The target is a four helix bundle protein from unclassified Elusimicrobiota.

Target sequence: MSNDLDVITKTYDLILWCLPQIIKFPKTHRFTIGEKLENLLFDILGNLIEAKYTKNKMEILARTNIQLEKFRYFVRICKDMKFINIDRYEYLSRQINDIGNLIGGWLRQQHHQKGIG

Starting binder sequence: MSEESREEMRALYRELLEAAERLVEREDVEDMSDEEIVERMAELMGDEDSKREFLKRFRSPDPQTRRVIAKLVRTIINAALSAARSEEEEEQ

All structures and effects described here are a model's predictions, and none has been measured.

The first candidate puts Tyr13Gly/Ser86Arg/Glu87Asp into the binder. Tyr13, on helix 1, rests against the target's Ile8, Tyr12 and Ile49, while on helix 4, Ser86 grazes target Glu50 and Glu87 grazes target Tyr53. Predicted status: affinity greatly improved over the start, making this the current lead.

Arg86 forms a salt bridge with the target's Glu50 and lies against its Thr54 and Ile60, despite the nearby positive charge of its Arg63. Gly13 and Asp87 make only light contact, and the backbone of binder Met9 gains a hydrogen bond to target Tyr12. Arginine's reach and charge may help, as may removing a bulky tyrosine, but the effects cannot be separated.

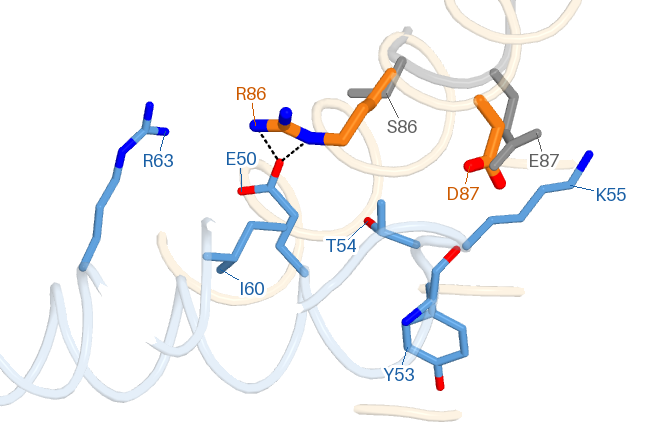
Ser86Arg and Glu87Asp near target Glu50, Tyr53, Thr54, Lys55, Ile60 and Arg63, with old side chains gray, new ones orange and target residues blue. These views use one predicted model apiece and draw its polar contacts as dashes; the discussion ignores those that don't recur across predictions.

Leu72Lys/Arg86His/Glu90Pro changes three residues on helix 4. Leu72 sits against the target's Tyr12 and Phe42, Arg86 pairs with its Glu50, and Glu90 brushes its Lys55 and Asn56. Modelled against the target, the variant shows a large loss in affinity. No reliable bound arrangement emerges. Likely costs include a charge among aromatic rings, a lost salt bridge and a proline in a helix.

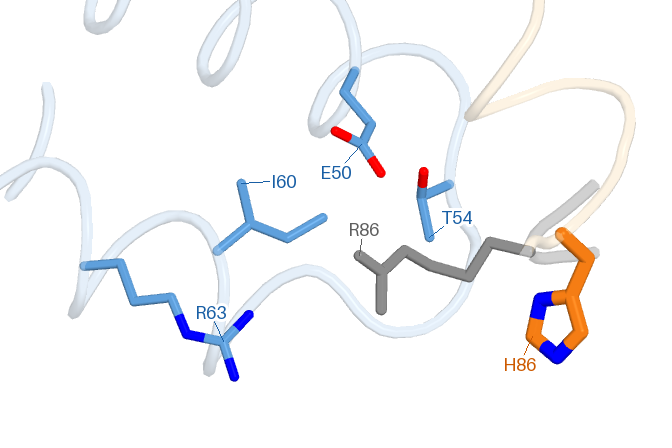
Arg86His, overlaid on the earlier design's pose, with target Glu50, Thr54, Ile60 and Arg63.

In Met9Pro/Arg86Leu, the outgoing methionine touches target Leu16 and makes the backbone hydrogen bond to target Tyr12, while the arginine bridges to target Glu50. The computed result for binding is a large loss relative to the current lead. The model cannot place this binder with confidence. Proline may distort helix 1, and leucine has no charge to offer a glutamate.

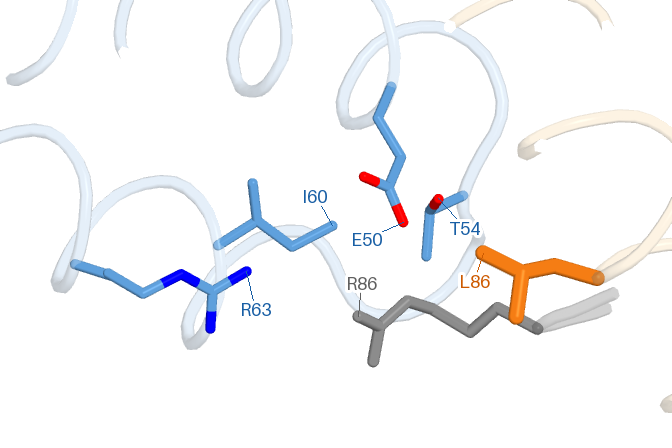
Arg86Leu beside target Glu50, Thr54, Ile60 and Arg63.

Next comes Leu17Tyr/Glu21Asp/Ala79Ser. Leu17 leans on the target's Ile49 and Lys52, Glu21 hydrogen bonds to its Tyr53, and Ala79 nestles against its Gly46, Ile49 and Glu50. This variant is expected to lose a great deal of affinity.

Ser79 gains a hydrogen bond to the backbone of target Gly46, but Tyr17 and Asp21 only skim the surface. The shorter aspartate apparently cannot reach far enough to bond with target Tyr53, and the new bond does not seem to repay the losses on helix 1.

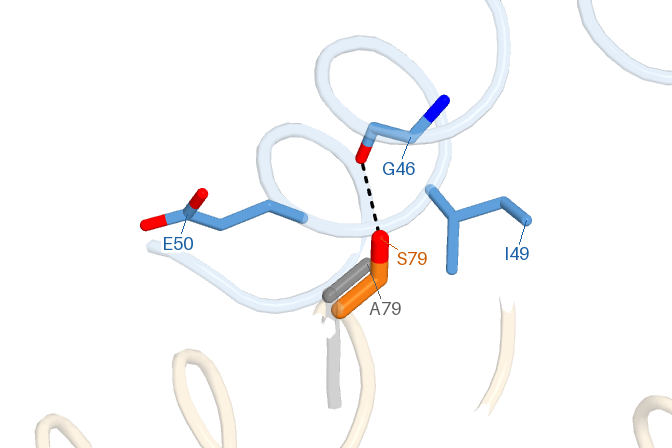
Ala79Ser with target Gly46, Ile49 and Glu50.

Leu72Phe/Ala79Lys replaces the leucine beside target Tyr12 and Phe42 and the alanine facing target Gly46. Predicted status: affinity sharply diminished versus the current lead. The complex has no dependable structure. A glycine lets a neighboring helix come very close, so a long lysine opposite it probably has no room, though the phenylalanine may also contribute.

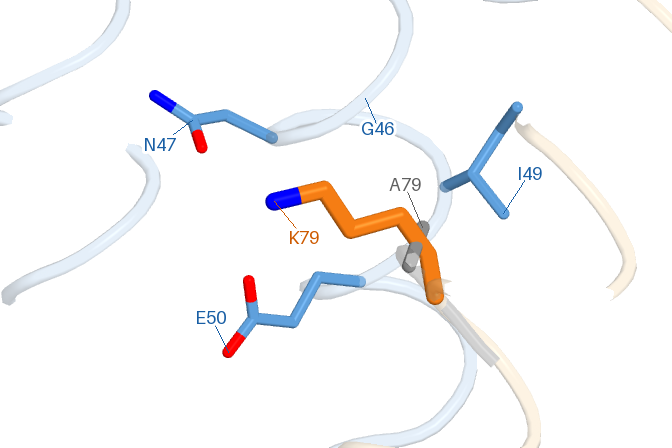
Ala79Lys with target Gly46, Asn47, Ile49 and Glu50.

Arg10Phe/Gln64Asn/Ile76Phe spans both contacting helices. Arg10 touches target Thr9 and forms a salt bridge with target Asp13, Gln64 rests on target Ile23, and Ile76 just reaches target Ile49. Against the target, this variant shows a predicted loss in affinity.

Phe10 lies along the target's Thr9, Tyr12 and Asp13, and Phe76 meets its Tyr12, Leu45 and Ile49. However, the salt bridge is gone and Asn64 hardly reaches target Ile23. Those losses may outweigh the added packing.

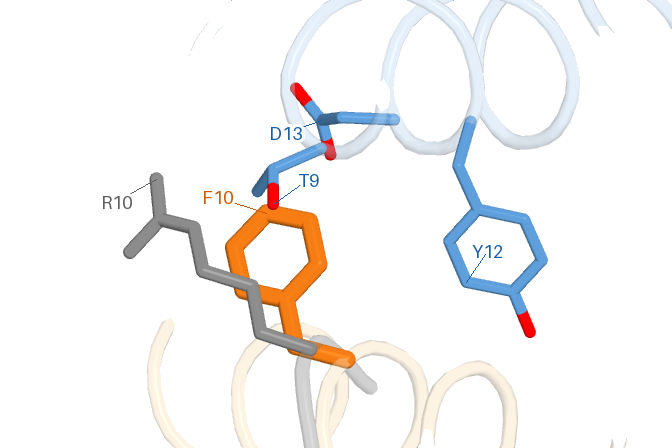
Arg10Phe with target Thr9, Tyr12 and Asp13.

Glu21Lys/Ala83Val alters two neighbors of the target's Tyr53: Glu21 hydrogen bonds to it, and Ala83 sits against it and target Glu50. For binding, the model returns a loss relative to the current lead. Both new residues still touch the tyrosine, but the hydrogen bond disappears, as does a salt bridge between binder Glu91 and target Lys55. The branched valine may nudge the end of helix 4 out of position.

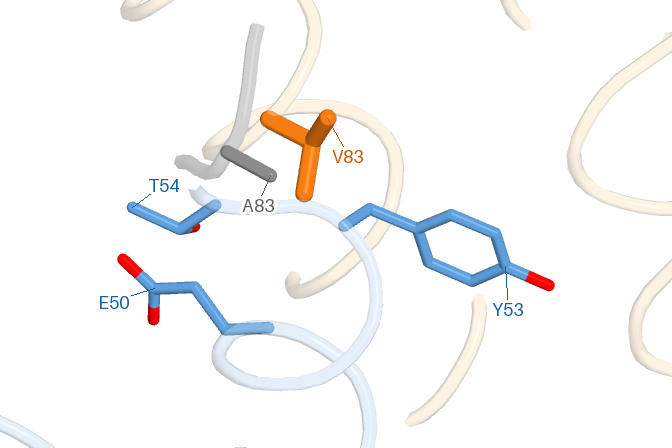
Ala83Val with target Glu50, Tyr53 and Thr54.

Leu17Ile/Glu21His/Ala83Leu works on the same region, where Leu17 contacts target Ile49 and Lys52, and Glu21 and Ala83 flank target Tyr53. The variant is predicted to lose much of its affinity. With no trustworthy complex to inspect, the cause is uncertain, but leucine may be too large for the alanine's space.

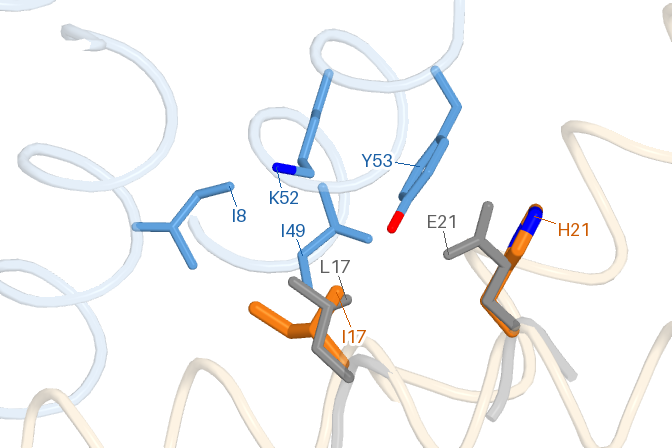
Leu17Ile and Glu21His with target Ile8, Ile49, Lys52 and Tyr53.

In Lys71Ile/Arg86Leu, Lys71 starts out forming a salt bridge with the target's Glu38, hydrogen bonding to its Asn39 and lying against its Phe42. Arg86 pairs with target Glu50. Computed status: affinity far below that of the current lead. The model finds no convincing placement, plausibly because two acidic target residues lose their positive partners at once.

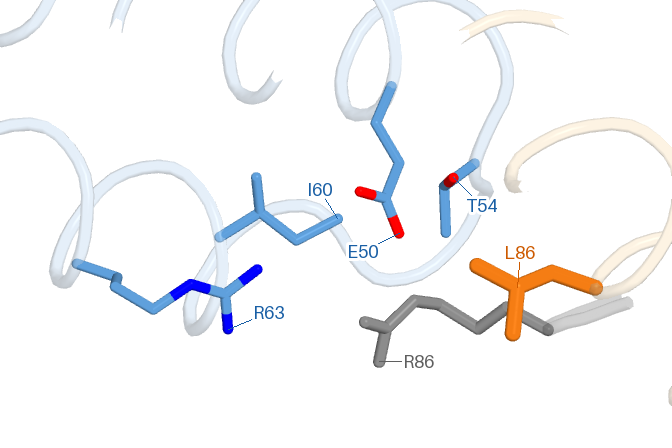
Arg86Leu near target Glu50, Thr54, Ile60 and Arg63.

Leu12Thr/Gln64Ala changes a helix 1 leucine that grazes target Tyr12 and the glutamine resting on target Ile23. Modelled with the target, the variant suffers a large loss in affinity.

Both positions keep their contacts, so these do not explain the drop. Elsewhere, binder Arg6 gains a salt bridge to target Asp13, while binder Met9 loses its hydrogen bond and binder Glu91 its salt bridge. Threonine suits helices less well than leucine and may subtly shift the fold.

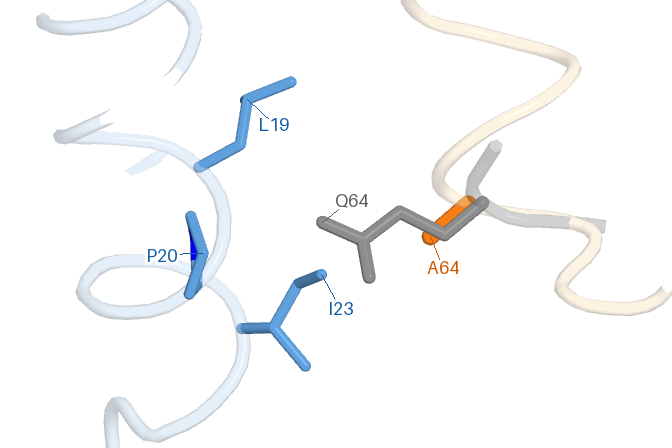
Gln64Ala with target Leu19, Pro20 and Ile23.

Leu72Phe/Ala79Gly/Ala83Met runs along helix 4, where Leu72 meets target Tyr12 and Phe42, Ala79 faces target Gly46, and Ala83 touches target Glu50 and Tyr53. The predicted result for binding is a steep loss relative to the current lead. No bound structure is well supported. Glycine removes a packing methyl group and may loosen the helix, while the larger residues could crowd the target.

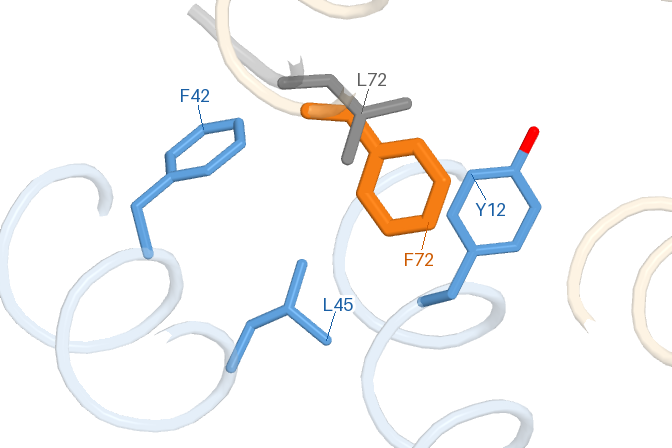
Leu72Phe with target Tyr12, Phe42 and Leu45.

Arg14Leu/Ala79Val/Ala83Glu replaces an arginine with no consistent target contact and both alanines bordering target Glu50. This variant is expected to give up a large amount of affinity. Its position on the target is unresolved. Valine may be too wide opposite target Gly46, and the new glutamate could repel target Glu50.

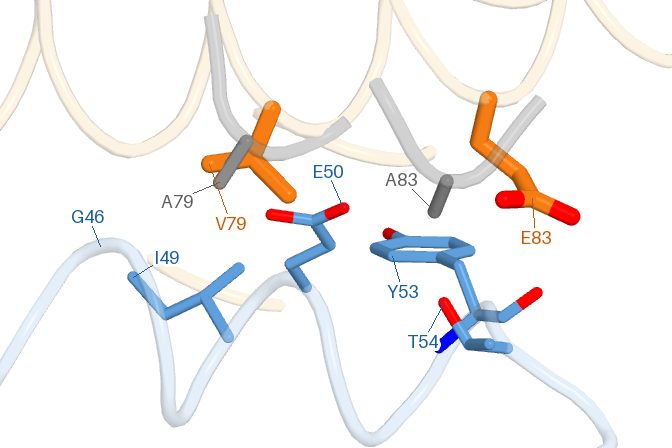
Ala79Val and Ala83Glu with target Gly46, Ile49, Glu50, Tyr53 and Thr54.

Ile76Ser/Ala79Val/Ala83Tyr changes the isoleucine that brushes target Ile49, along with the alanines lying against the target between Gly46 and Tyr53. Predicted status: affinity greatly diminished. The model settles on no reliable complex. Extra bulk at the alanines probably holds the helices apart, and serine offers little to a hydrophobic surface.

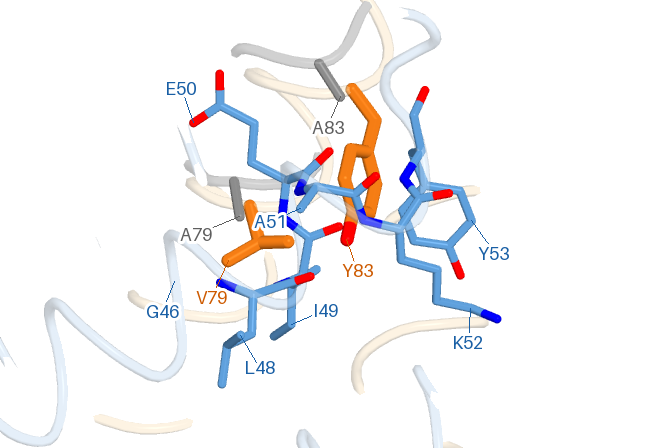
Ala83Tyr and Ala79Val, overlaid on the earlier design's pose, with target Gly46, Ile49, Glu50 and Tyr53.

Leu72Met is a single mutation at the residue touching target Tyr12 and Phe42. Against the target, the variant shows a computed loss in affinity. Methionine reaches both rings, so the contacts alone give no explanation. Leucine's compact, less flexible shape may fit better, which would agree with the losses in candidates carrying lysine or phenylalanine here.

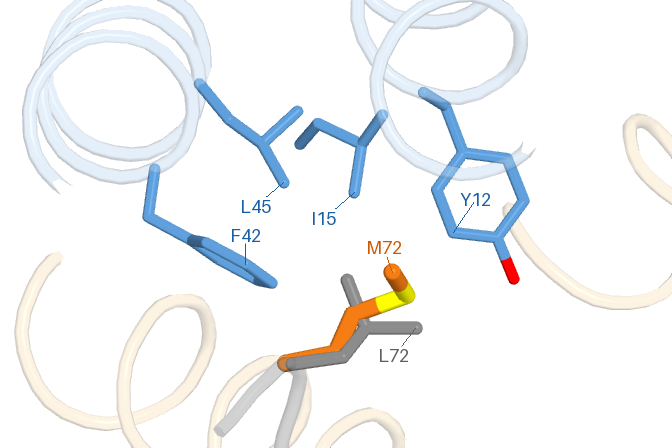
Leu72Met with target Tyr12, Ile15, Phe42 and Leu45.

Arg6Leu swaps a helix 1 residue that only lightly touches target Asp13. For binding, the prediction is rough parity with the current lead, which stays in place. Leu6 skims target Asp13 and Leu16, suggesting that this edge position contributes little with either side chain.

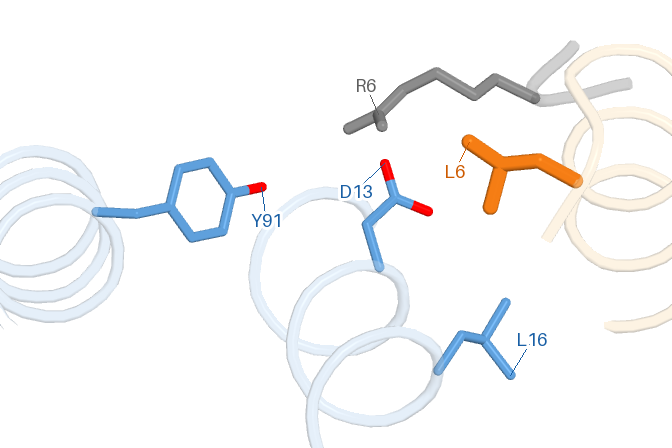
Arg6Leu with target Asp13, Leu16 and Tyr91.

Ala83Asn/Arg86Asn/Glu90Gln involves the alanine against target Glu50 and Tyr53, the arginine paired with target Glu50, and the glutamate near target Lys55 and Asn56. The variant is predicted to lose affinity heavily. No credible bound arrangement appears. Asparagine is probably too short and neutral to stand in for arginine, and may be too bulky to replace alanine.

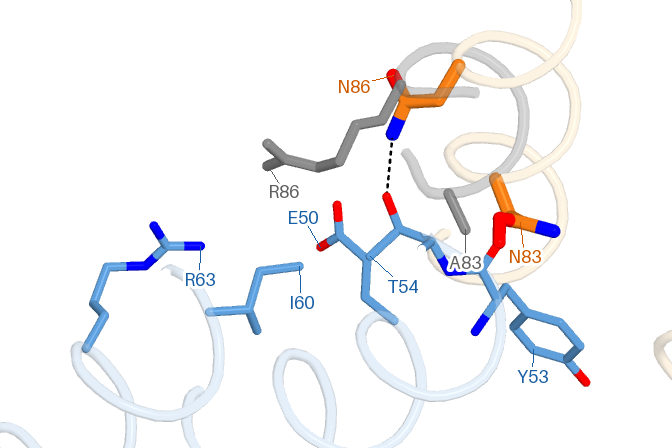
Arg86Asn and Ala83Asn with target Glu50, Tyr53, Thr54, Ile60 and Arg63.

Ala83Met/Glu91Tyr replaces the same alanine and the glutamate that forms a salt bridge with target Lys55. Modelled status: affinity much reduced from the current lead. The binder's placement is uncertain. Tyrosine cannot preserve the charge pair, and methionine may overfill the space beside target Tyr53.

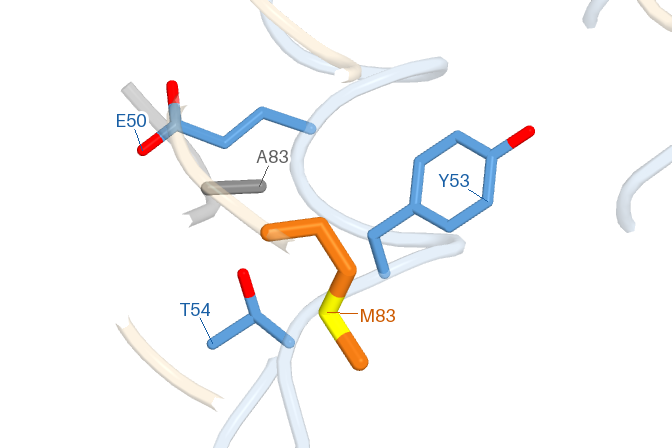
Ala83Met with target Glu50, Tyr53 and Thr54.

Glu35Ala/Ile76Phe combines a helix 2 position that has no steady target contact with the isoleucine that just reaches target Ile49. Modelled against the target, the variant shows a gain in affinity and becomes the current lead.

Ala35 stays out of the interface, while Phe76 settles against the target's Tyr12, Leu45 and Ile49, although binder Thr75 loses touch with target Phe42. The ring plausibly fills a hydrophobic gap, but an indirect effect of Glu35Ala cannot be excluded. Ile76Phe made the same contacts alongside Arg10Phe/Gln64Asn, so those companions may have masked a benefit.

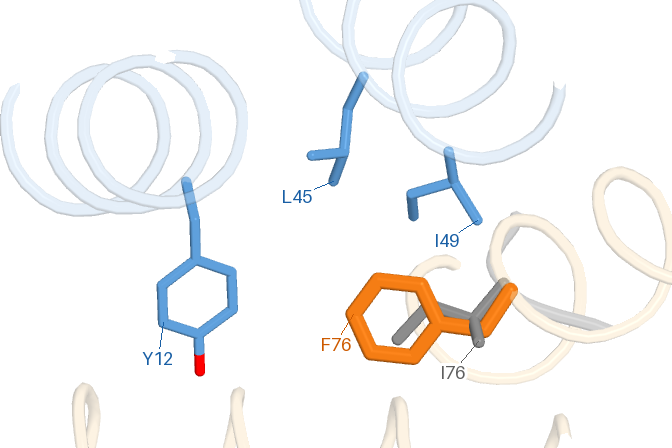
Ile76Phe with target Tyr12, Leu45 and Ile49.

Ala80Ile changes a helix 4 alanine with no consistent target contact. The predicted result for binding is a gain over the current lead, and the mutation is kept.

Ile80 reaches the target's Tyr53. Nearby, binder Ala83 and Asp87 now rest against target Thr54, with Asp87 also hydrogen bonding to it. Unlike its close-fitting neighbors at 79 and 83, this position seems to have room for a larger hydrophobic side chain.

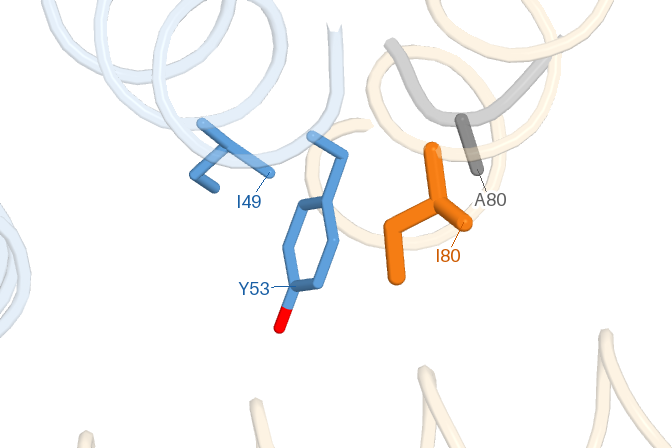
Ala80Ile with target Ile49 and Tyr53.

That candidate is the best overall, carrying Tyr13Gly/Glu35Ala/Ile76Phe/Ala80Ile/Ser86Arg/Glu87Asp. Its interface is modelled with confidence, and its predicted binding is far better than that of the starting design.

Final binder sequence: MSEESREEMRALGRELLEAAERLVEREDVEDMSDAEIVERMAELMGDEDSKREFLKRFRSPDPQTRRVIAKLVRTFINAILSAARRDEEEEQ

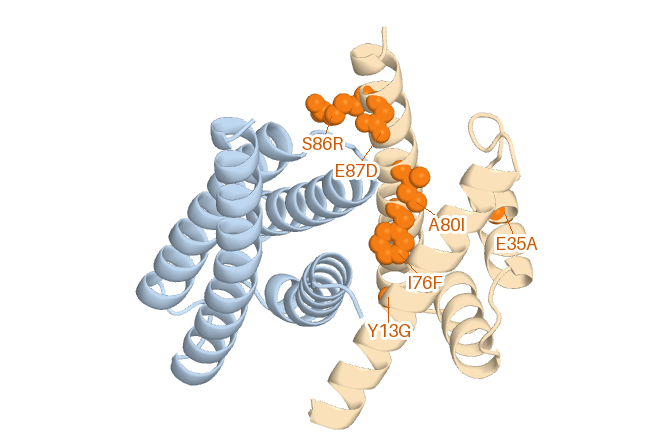
The whole final complex, with the target pale blue, the binder pale orange and side chains that differ from the start as orange spheres.

The predictions favor a binder whose helix 4 lies closely along the target, supported by helix 1. Hydrophobic residues carry the center: Leu72 against the target's Tyr12, Ile15 and Phe42, Phe76 against its Tyr12, Leu45 and Ile49, and Ile80 against its Tyr53. On helix 1, Leu17 covers target Ile49, and glycine at 13 is part of the favored combination. Binder positions 79 and 83 appear to need alanine, since every candidate changing either fares worse, though always with other mutations present.

Around that center, the predictions favor matching charges. Binder Arg86 pairs with target Glu50 and Glu59, Arg67 and Lys71 with target Glu38, Arg10 with target Asp13, and Glu91 with target Lys55. Binder Glu21 and Asp87 add hydrogen bonds to target Tyr53 and Thr54, respectively. The changes to avoid, as far as these mostly combined mutations show, are removing those polar partners, replacing Leu72, putting proline in the contacting helices, and adding bulk where the helices already meet closely.